The target was WhiB, a transcriptional regulator from Actinomycetota, and the binder was an antibody Fv.

Target sequence: MQSLDPVEKLDWQEDAACNEFDNVLFFGPDQGESELEKQAREARAKAVCQRCPVLEPCLEFAMETNQKYGIWGGLTDKERASLKRRRARARRAS

Starting binder: VH: QVQLKESGPGLVAPSQSLSITCTVSGFSSEISPDSWIRQPPGKGLEWLGVILFFDGKFYNSAFLSRLSISKDNSKSQVFLKMNSLQTDDTAIYYCVRTEYGRLDVWGAGTTVTVSS VL: DVLMTQTPLSLPVSLGDQASISCRSSQSLDEGGGYNFLEWYLQKPGQSPQLLIYKVSNRASGVPDRFSGSGSGTDFTLKINRVEAEDLGLYYCFQELDGVGTFGGGTKLEIK

Modelled complex:
Amino acid sequence: MQSLDPVEKLDWQEDAACNEFDNVLFFGPDQGESELEKQAREARAKAVCQRCPVLEPCLEFAMETNQKYGIWGGLTDKERASLKRRRARARRAS
Amino acid sequence: QVQLKESGPGLVAPSQSLSITCTVSGFSSEISPDSWIRQPPGKGLEWLGVILFFDGKFYNSAFLSRLSISKDNSKSQVFLKMNSLQTDDTAIYYCVRTEYGRLDVWGAGTTVTVSS
Amino acid sequence: DVLMTQTPLSLPVSLGDQASISCRSSQSLDEGGGYNFLEWYLQKPGQSPQLLIYKVSNRASGVPDRFSGSGSGTDFTLKINRVEAEDLGLYYCFQELDGVGTFGGGTKLEIK
């Protein structure tokens, strides 16, 4: 069984730009959110992720642990799903 | 070892459109943002905009009505299009890849001159 | 968008002098909780810009401790204690509030 080693994963987390912001920015509010509000929030979250020094480690953690919610590595859950499909196609084509 | 190379028209007449292609080669992060930055003669750097892997974009508002950034991930290319050029759009245009949250890898730049 | 006003435009110094460069933003860069995203870059002739300072006051890896940044809100300063020849070039402040970046106008640090 593969165990996630918190020490290796936590090293990049200490440097993440999102540490300076409320989790609601990246995961959304507990209660209803209009589509326009969601788009604006996700754009703001992506702006923070764009300047994150650990953008790629953050994304890869979310991909490896199959995170289903929130903005990770500048990508929404739908975008991460699309990336998984893109990577699977690239592996078969190689 | 990642390299960026801009390819543009050189000379453009006023009121015309500018198209520049940035080709990314070498080993690079799959999801790194790419920015366009220009430097007019004798002046400082001017940030134009950035594009993220899945087409997220932010633009300098002074250019918003006439600037478009797009990309083709299958060709590792990033595109700049700017409409309604004026003589003060004369500059060296750079594409820049963000690594580690910073403007890390710069192309050599392509000079665009807007003149009648 | 945030305007970044950088002064002076030209800064002639003698080697060993202290240099001070100012950058002011048209609106606060404090994104809440005292977090300010403000960077300083150095562009030497024939080279791409390189990061010196991130998040106002943190030196990037390999940057000598004679470089220091300070400030908050709208007023930021880069200081160079005992300028060396390798420090000469064009300095820029940079911000990226709400994803939209802006450079200051640049400061040329040059030997008098």

The site was largely helical, mixing charged and polar residues such as E20, Q50, R51 and R87 with nonpolar ones such as L55, L59 and L75. Binder residues are marked heavy or light, and unmarked residues are the target's. Numbering is sequential along each chain.

Each step tested one or more swaps on the parent, the best design so far. All structures and binding outcomes came from computation, not measurement.

## Step 1: heavy I31F

Heavy I31, in CDR-H1, lay against L55 and L59. With phenylalanine introduced, binding was predicted to weaken, and the parent stayed. The ring reached E56, L59 and L83 but left L55, and heavy E30 lost its salt bridge to R87. The extra bulk probably disturbed the loop.

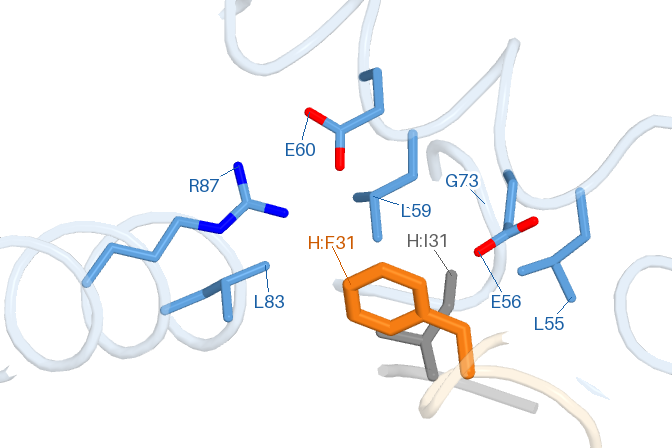
Heavy I31F, with the old side chain gray, the new one orange, and target residues including L55, L59, L83 and R87 blue. In every panel, a dashed line is a polar contact in that particular model; a bond that most other predictions lack is treated as absent in the text.

## Step 2: light G33N/Y35I

In CDR-L1, light G33 had no lasting contact, while light Y35 rested on E20 and F21. The pair was computed to reduce affinity and was dropped. The asparagine hydrogen-bonded to the E20 backbone, but the isoleucine kept only E20. Losing F21 may have outweighed the new bond.

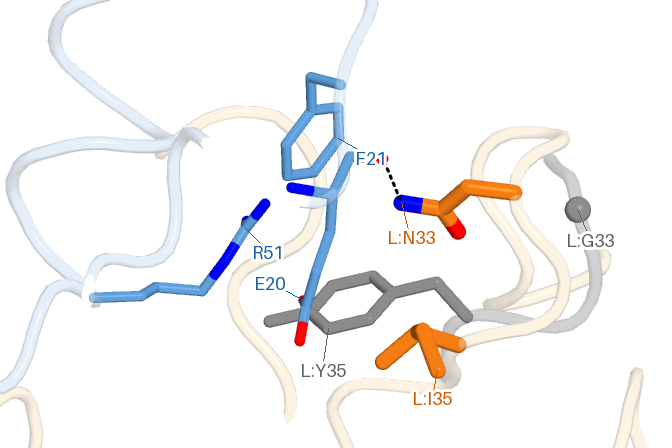
Light G33N/Y35I with E20, F21 and R51.

## Step 3: heavy F53A/Y100K

Heavy F53, in CDR-H2, leaned on R86, and heavy Y100, in CDR-H3, grazed C52 and P53. The prediction classed this variant as affinity-enhancing, and it became the parent. The alanine just brushed L75, the lysine still grazed C52 and P53, and heavy I31 gained E56 and L75. Removing aromatic bulk may have let CDR-H1 settle closer, though neither swap was tested alone.

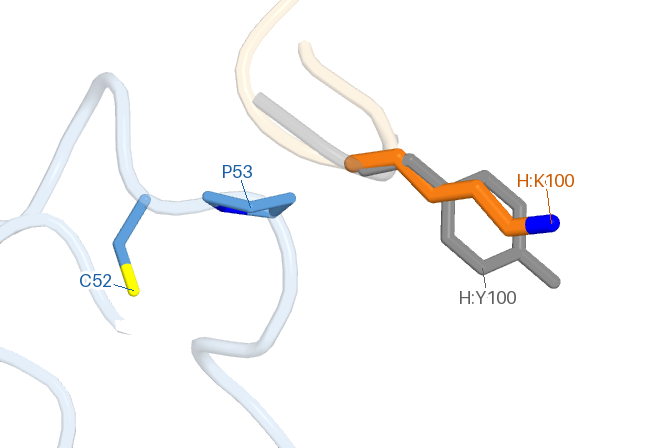
Heavy Y100K with C52 and P53.

## Step 4: light Y35I

Light Y35, touching E20 and F21, was now changed alone. The model said this weakened the interface, so tyrosine stayed. Isoleucine again lost F21, and heavy S29 lost its packing against E56. A short, branched side chain probably could not match the ring's reach, which could also explain step 2.

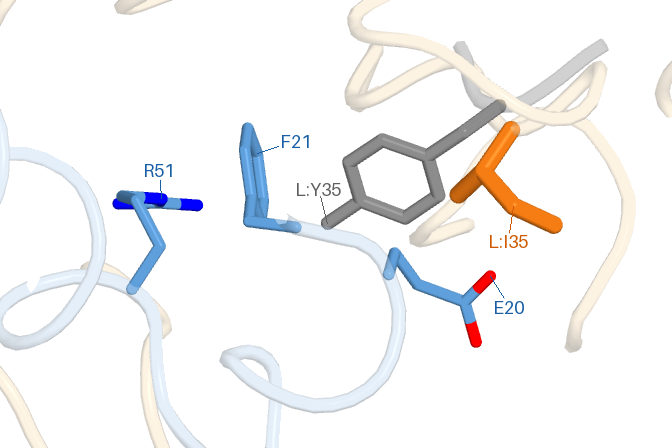
Light Y35I with E20, F21 and R51.

## Step 5: heavy S29T

Heavy S29, in CDR-H1, sat against E56 and hydrogen-bonded to it. Following the swap, the modelled complex showed impaired binding, and serine was retained. Threonine preserved those interactions, but losses elsewhere included heavy I31 on L75 and the salt bridge from light E31 to R51. The added methyl may have nudged the binder across the site.

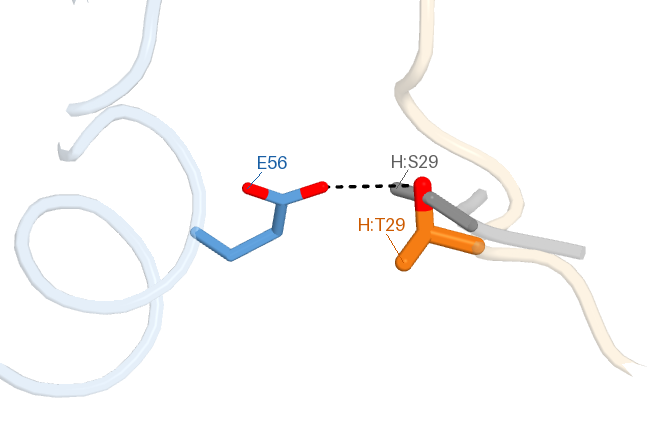
Heavy S29T with E56.

## Step 6: heavy F54K/F58M

In CDR-H2, heavy F54 nestled among L75, E79, S82 and L83, and heavy F58 touched A47. Once both were replaced, the binder was expected to grip more loosely than the parent, which was kept. The pose changed, leaving the lysine without a steady partner and the methionine skimming K84. These rings plausibly helped seat the loop, but their shares could not be separated.

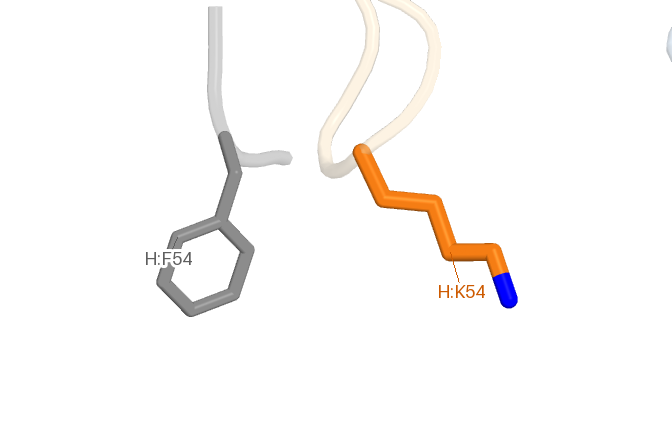
Heavy F54K, with the old binder laid onto the new pose and no target residue close enough to draw.

## Step 7: light G34A

Light G34, in CDR-L1, had no regular contact with the target. With alanine in its place, binding was predicted to improve, and the swap was carried forward.

The alanine made no steady contact either. However, R51 gained a salt bridge from light E39 and a hydrogen bond from the heavy G101 backbone, while light K55 paired with E20. Some packing on F21, K46 and L75 was lost. Alanine restricts the backbone more than glycine does, so it may have favored a loop shape that brought these polar partners together.

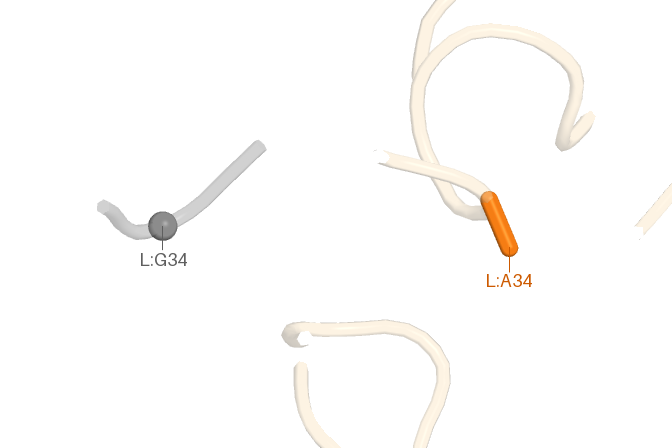
Light G34A, with the old binder laid onto the new pose and no target residue near enough to show.

## Step 8: heavy E99Y/light E31Y

Neither heavy E99, in CDR-H3, nor light E31, in CDR-L1, consistently touched the target in this parent. The pair was an affinity-reducing change in the model and was discarded. Light Y31 reached F21, heavy Y99 found no steady partner, and light K55 lost its bridge to E20. That loss may have mattered, but the contacts did not reveal which swap was responsible.

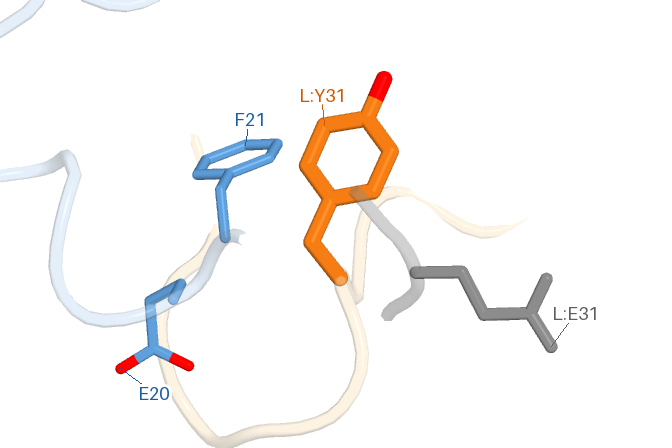
Light E31Y with E20 and F21, the old binder laid onto the new pose.

## Step 9: heavy L52R

Heavy L52, in CDR-H2, rested against Q50. The prediction classed arginine as strongly affinity-reducing, so leucine stayed. Arginine added packing on K46 and a hydrogen bond to Q50, gains that did not explain the large drop. Confining a positive charge near K46 was one possible cost.

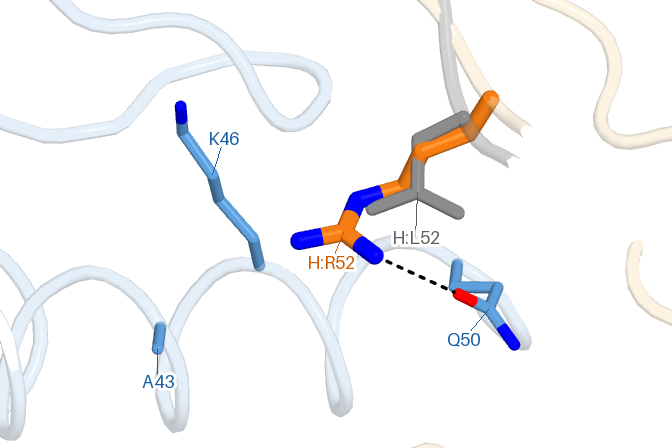
Heavy L52R with A43, K46 and Q50.

## Step 10: light E96D

Light E96, in CDR-L3, hydrogen-bonded to Q50 and lay against R51 in a salt bridge. The model said aspartate left the interface about as strong, and the parent stood. The shorter acid kept these interactions, suggesting that the carboxylate mattered more than its reach.

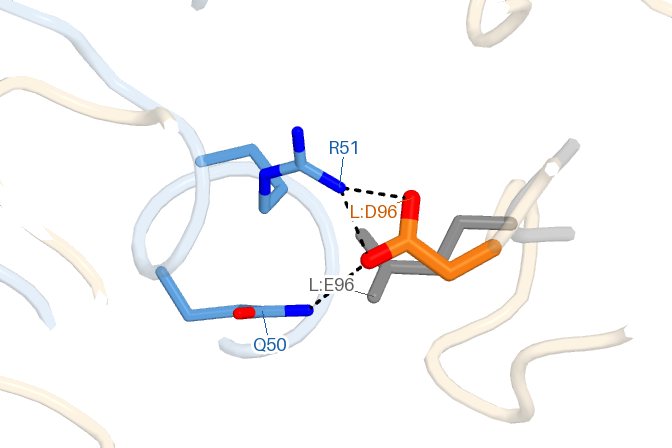
Light E96D with Q50 and R51.

## Step 11: light E31Y/G33N

Light E31 lacked a steady partner, and light G33 only brushed F21. Following the swaps, predicted binding was essentially unchanged, and neither was adopted. The tyrosine met F21, while the asparagine touched E20 and formed a backbone-to-backbone hydrogen bond with it. These gains may merely have repaid the cost of ordering the loop and displacing water.

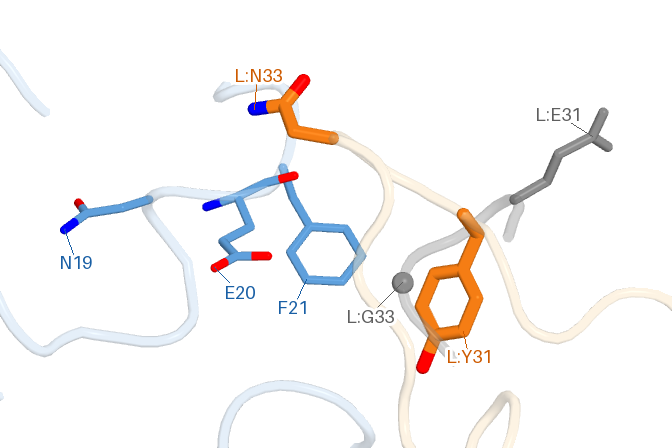
Light E31Y/G33N with N19, E20 and F21, the old binder laid onto the new pose.

## Step 12: heavy F54M/light K55S

Heavy F54 contacted L75, E79 and S82, and light K55, in CDR-L2, formed a salt bridge with E20. Once swapped, the binder was expected to hold less tightly than the parent, so the pair was dropped. Methionine traded S82 for L83, and serine lost hold of E20. The missing ring, the missing charge or both could have been the cause.

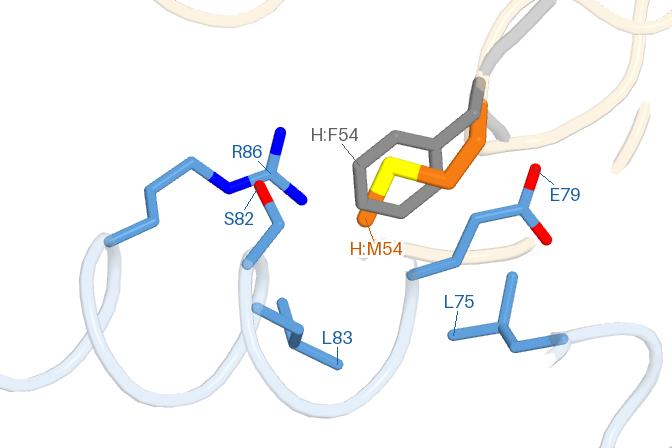
Heavy F54M with L75, E79, S82, L83 and R86.

## Step 13: heavy I31W/light E96Y

Heavy I31 fitted against L55, E56 and L59, while light E96 engaged Q50 and R51. With both aromatics introduced, binding was predicted to weaken sharply, and the parent stayed. Like phenylalanine earlier, tryptophan left L55 for L83, and heavy E30 lost its bridge to R87. Tyrosine still touched R51, but without the salt bridge or the Q50 hydrogen bond. Both swaps probably contributed.

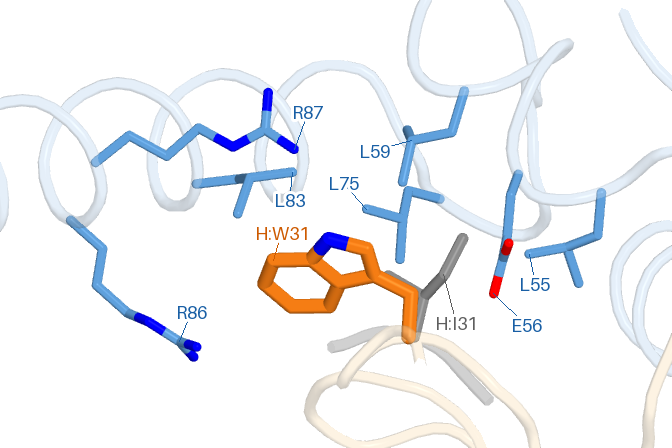
Heavy I31W with target residues including L55, L59, L83 and R87.

## Step 14: heavy K100V/light E39Y

Heavy K100 skimmed C52 and P53, and light E39, in CDR-L1, paired with R51. The variant was computed to reduce affinity greatly and was set aside. Valine reached E56, but tyrosine scarcely met R51, which lost both that salt bridge and its hydrogen bond to heavy G101. Disruption around R51 seemed the likeliest cause, although neither swap was isolated.

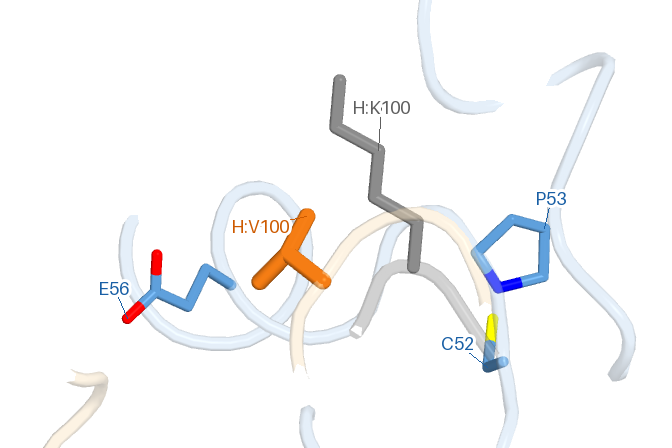
Heavy K100V with C52, P53 and E56.

## Step 15: heavy E30Y

Heavy E30, in CDR-H1, touched L83 and bridged to R87, but also sat near the like-charged E60. The predicted class for tyrosine was affinity-reducing, so glutamate remained. Only the L83 contact survived, suggesting that attraction to R87 had outweighed any repulsion from E60.

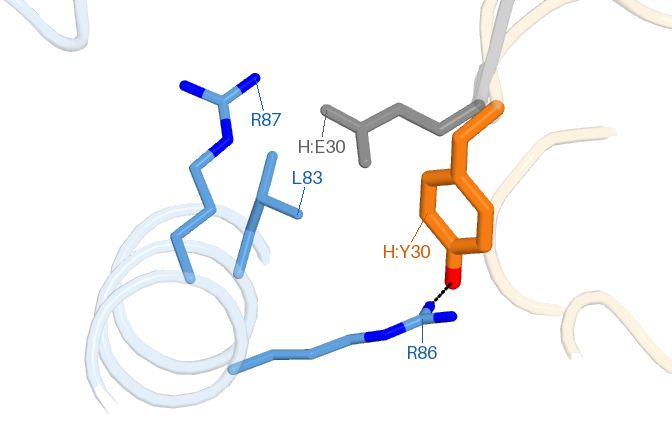
Heavy E30Y with L83, R86 and R87.

## Step 16: heavy F58Y/light F37L

Heavy F58 lay on A47, and light F37, in CDR-L1, lay on R51. The model said the pair weakened the interface, and it was not kept. Tyrosine exchanged A47 packing for a hydrogen bond to the A43 backbone, leucine stayed on R51, and light K55 lost E20. Leucine cannot offer arginine an aromatic face, which may have mattered, but either swap could have carried the cost.

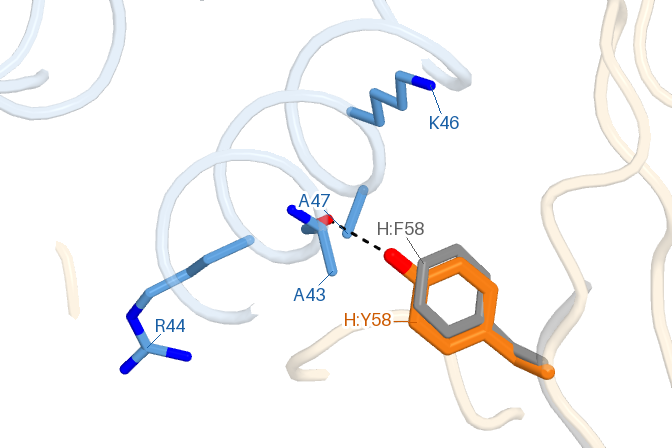
Heavy F58Y with A43, R44, K46 and A47.

## The resulting design

The best design combined heavy F53A/Y100K with light G34A. It was predicted to bind far better than the start, with moderate confidence in the modelled interface.

Final binder: VH: QVQLKESGPGLVAPSQSLSITCTVSGFSSEISPDSWIRQPPGKGLEWLGVILAFDGKFYNSAFLSRLSISKDNSKSQVFLKMNSLQTDDTAIYYCVRTEKGRLDVWGAGTTVTVSS VL: DVLMTQTPLSLPVSLGDQASISCRSSQSLDEGGAYNFLEWYLQKPGQSPQLLIYKVSNRASGVPDRFSGSGSGTDFTLKINRVEAEDLGLYYCFQELDGVGTFGGGTKLEIK

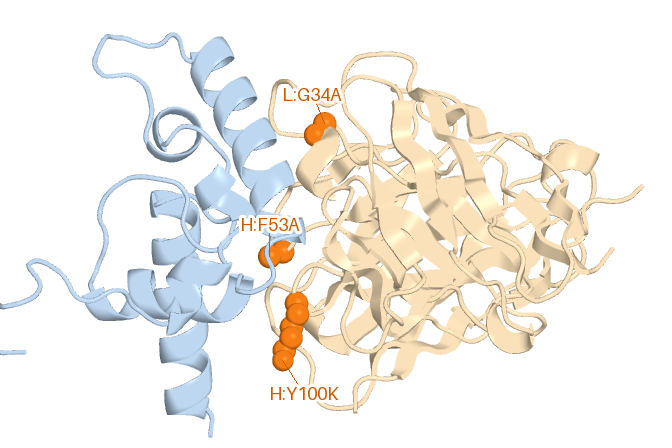
The final complex, with the target pale blue, the binder pale orange and the side chains that differ from the start as orange spheres.

## What the predictions favored

Around Q50 and R51, the predictions favored acids at light 39 and light 96, with glutamate or aspartate serving at the latter, supported by light F37 and the heavy G101 backbone. Other polar links ran from heavy E30 to R87, light K55 to E20 and heavy S29 to E56.

For packing, they favored medium-sized aliphatic side chains at heavy 31 and heavy 52, and phenylalanines at heavy 54 and heavy 58. Tyrosine beat isoleucine at light 35 in the earlier parents. The gains came from positions left with little direct contact: alanine at light 34, and alanine at heavy 53 together with lysine at heavy 100.

The swaps to avoid were large rings at heavy 31, arginine at heavy 52, threonine at heavy 29, and replacements that stripped the charge from a salt-bridging residue. The preferences at heavy 54 and 58 and at light 37, 39 and 55 were less certain, because those positions were only changed in pairs.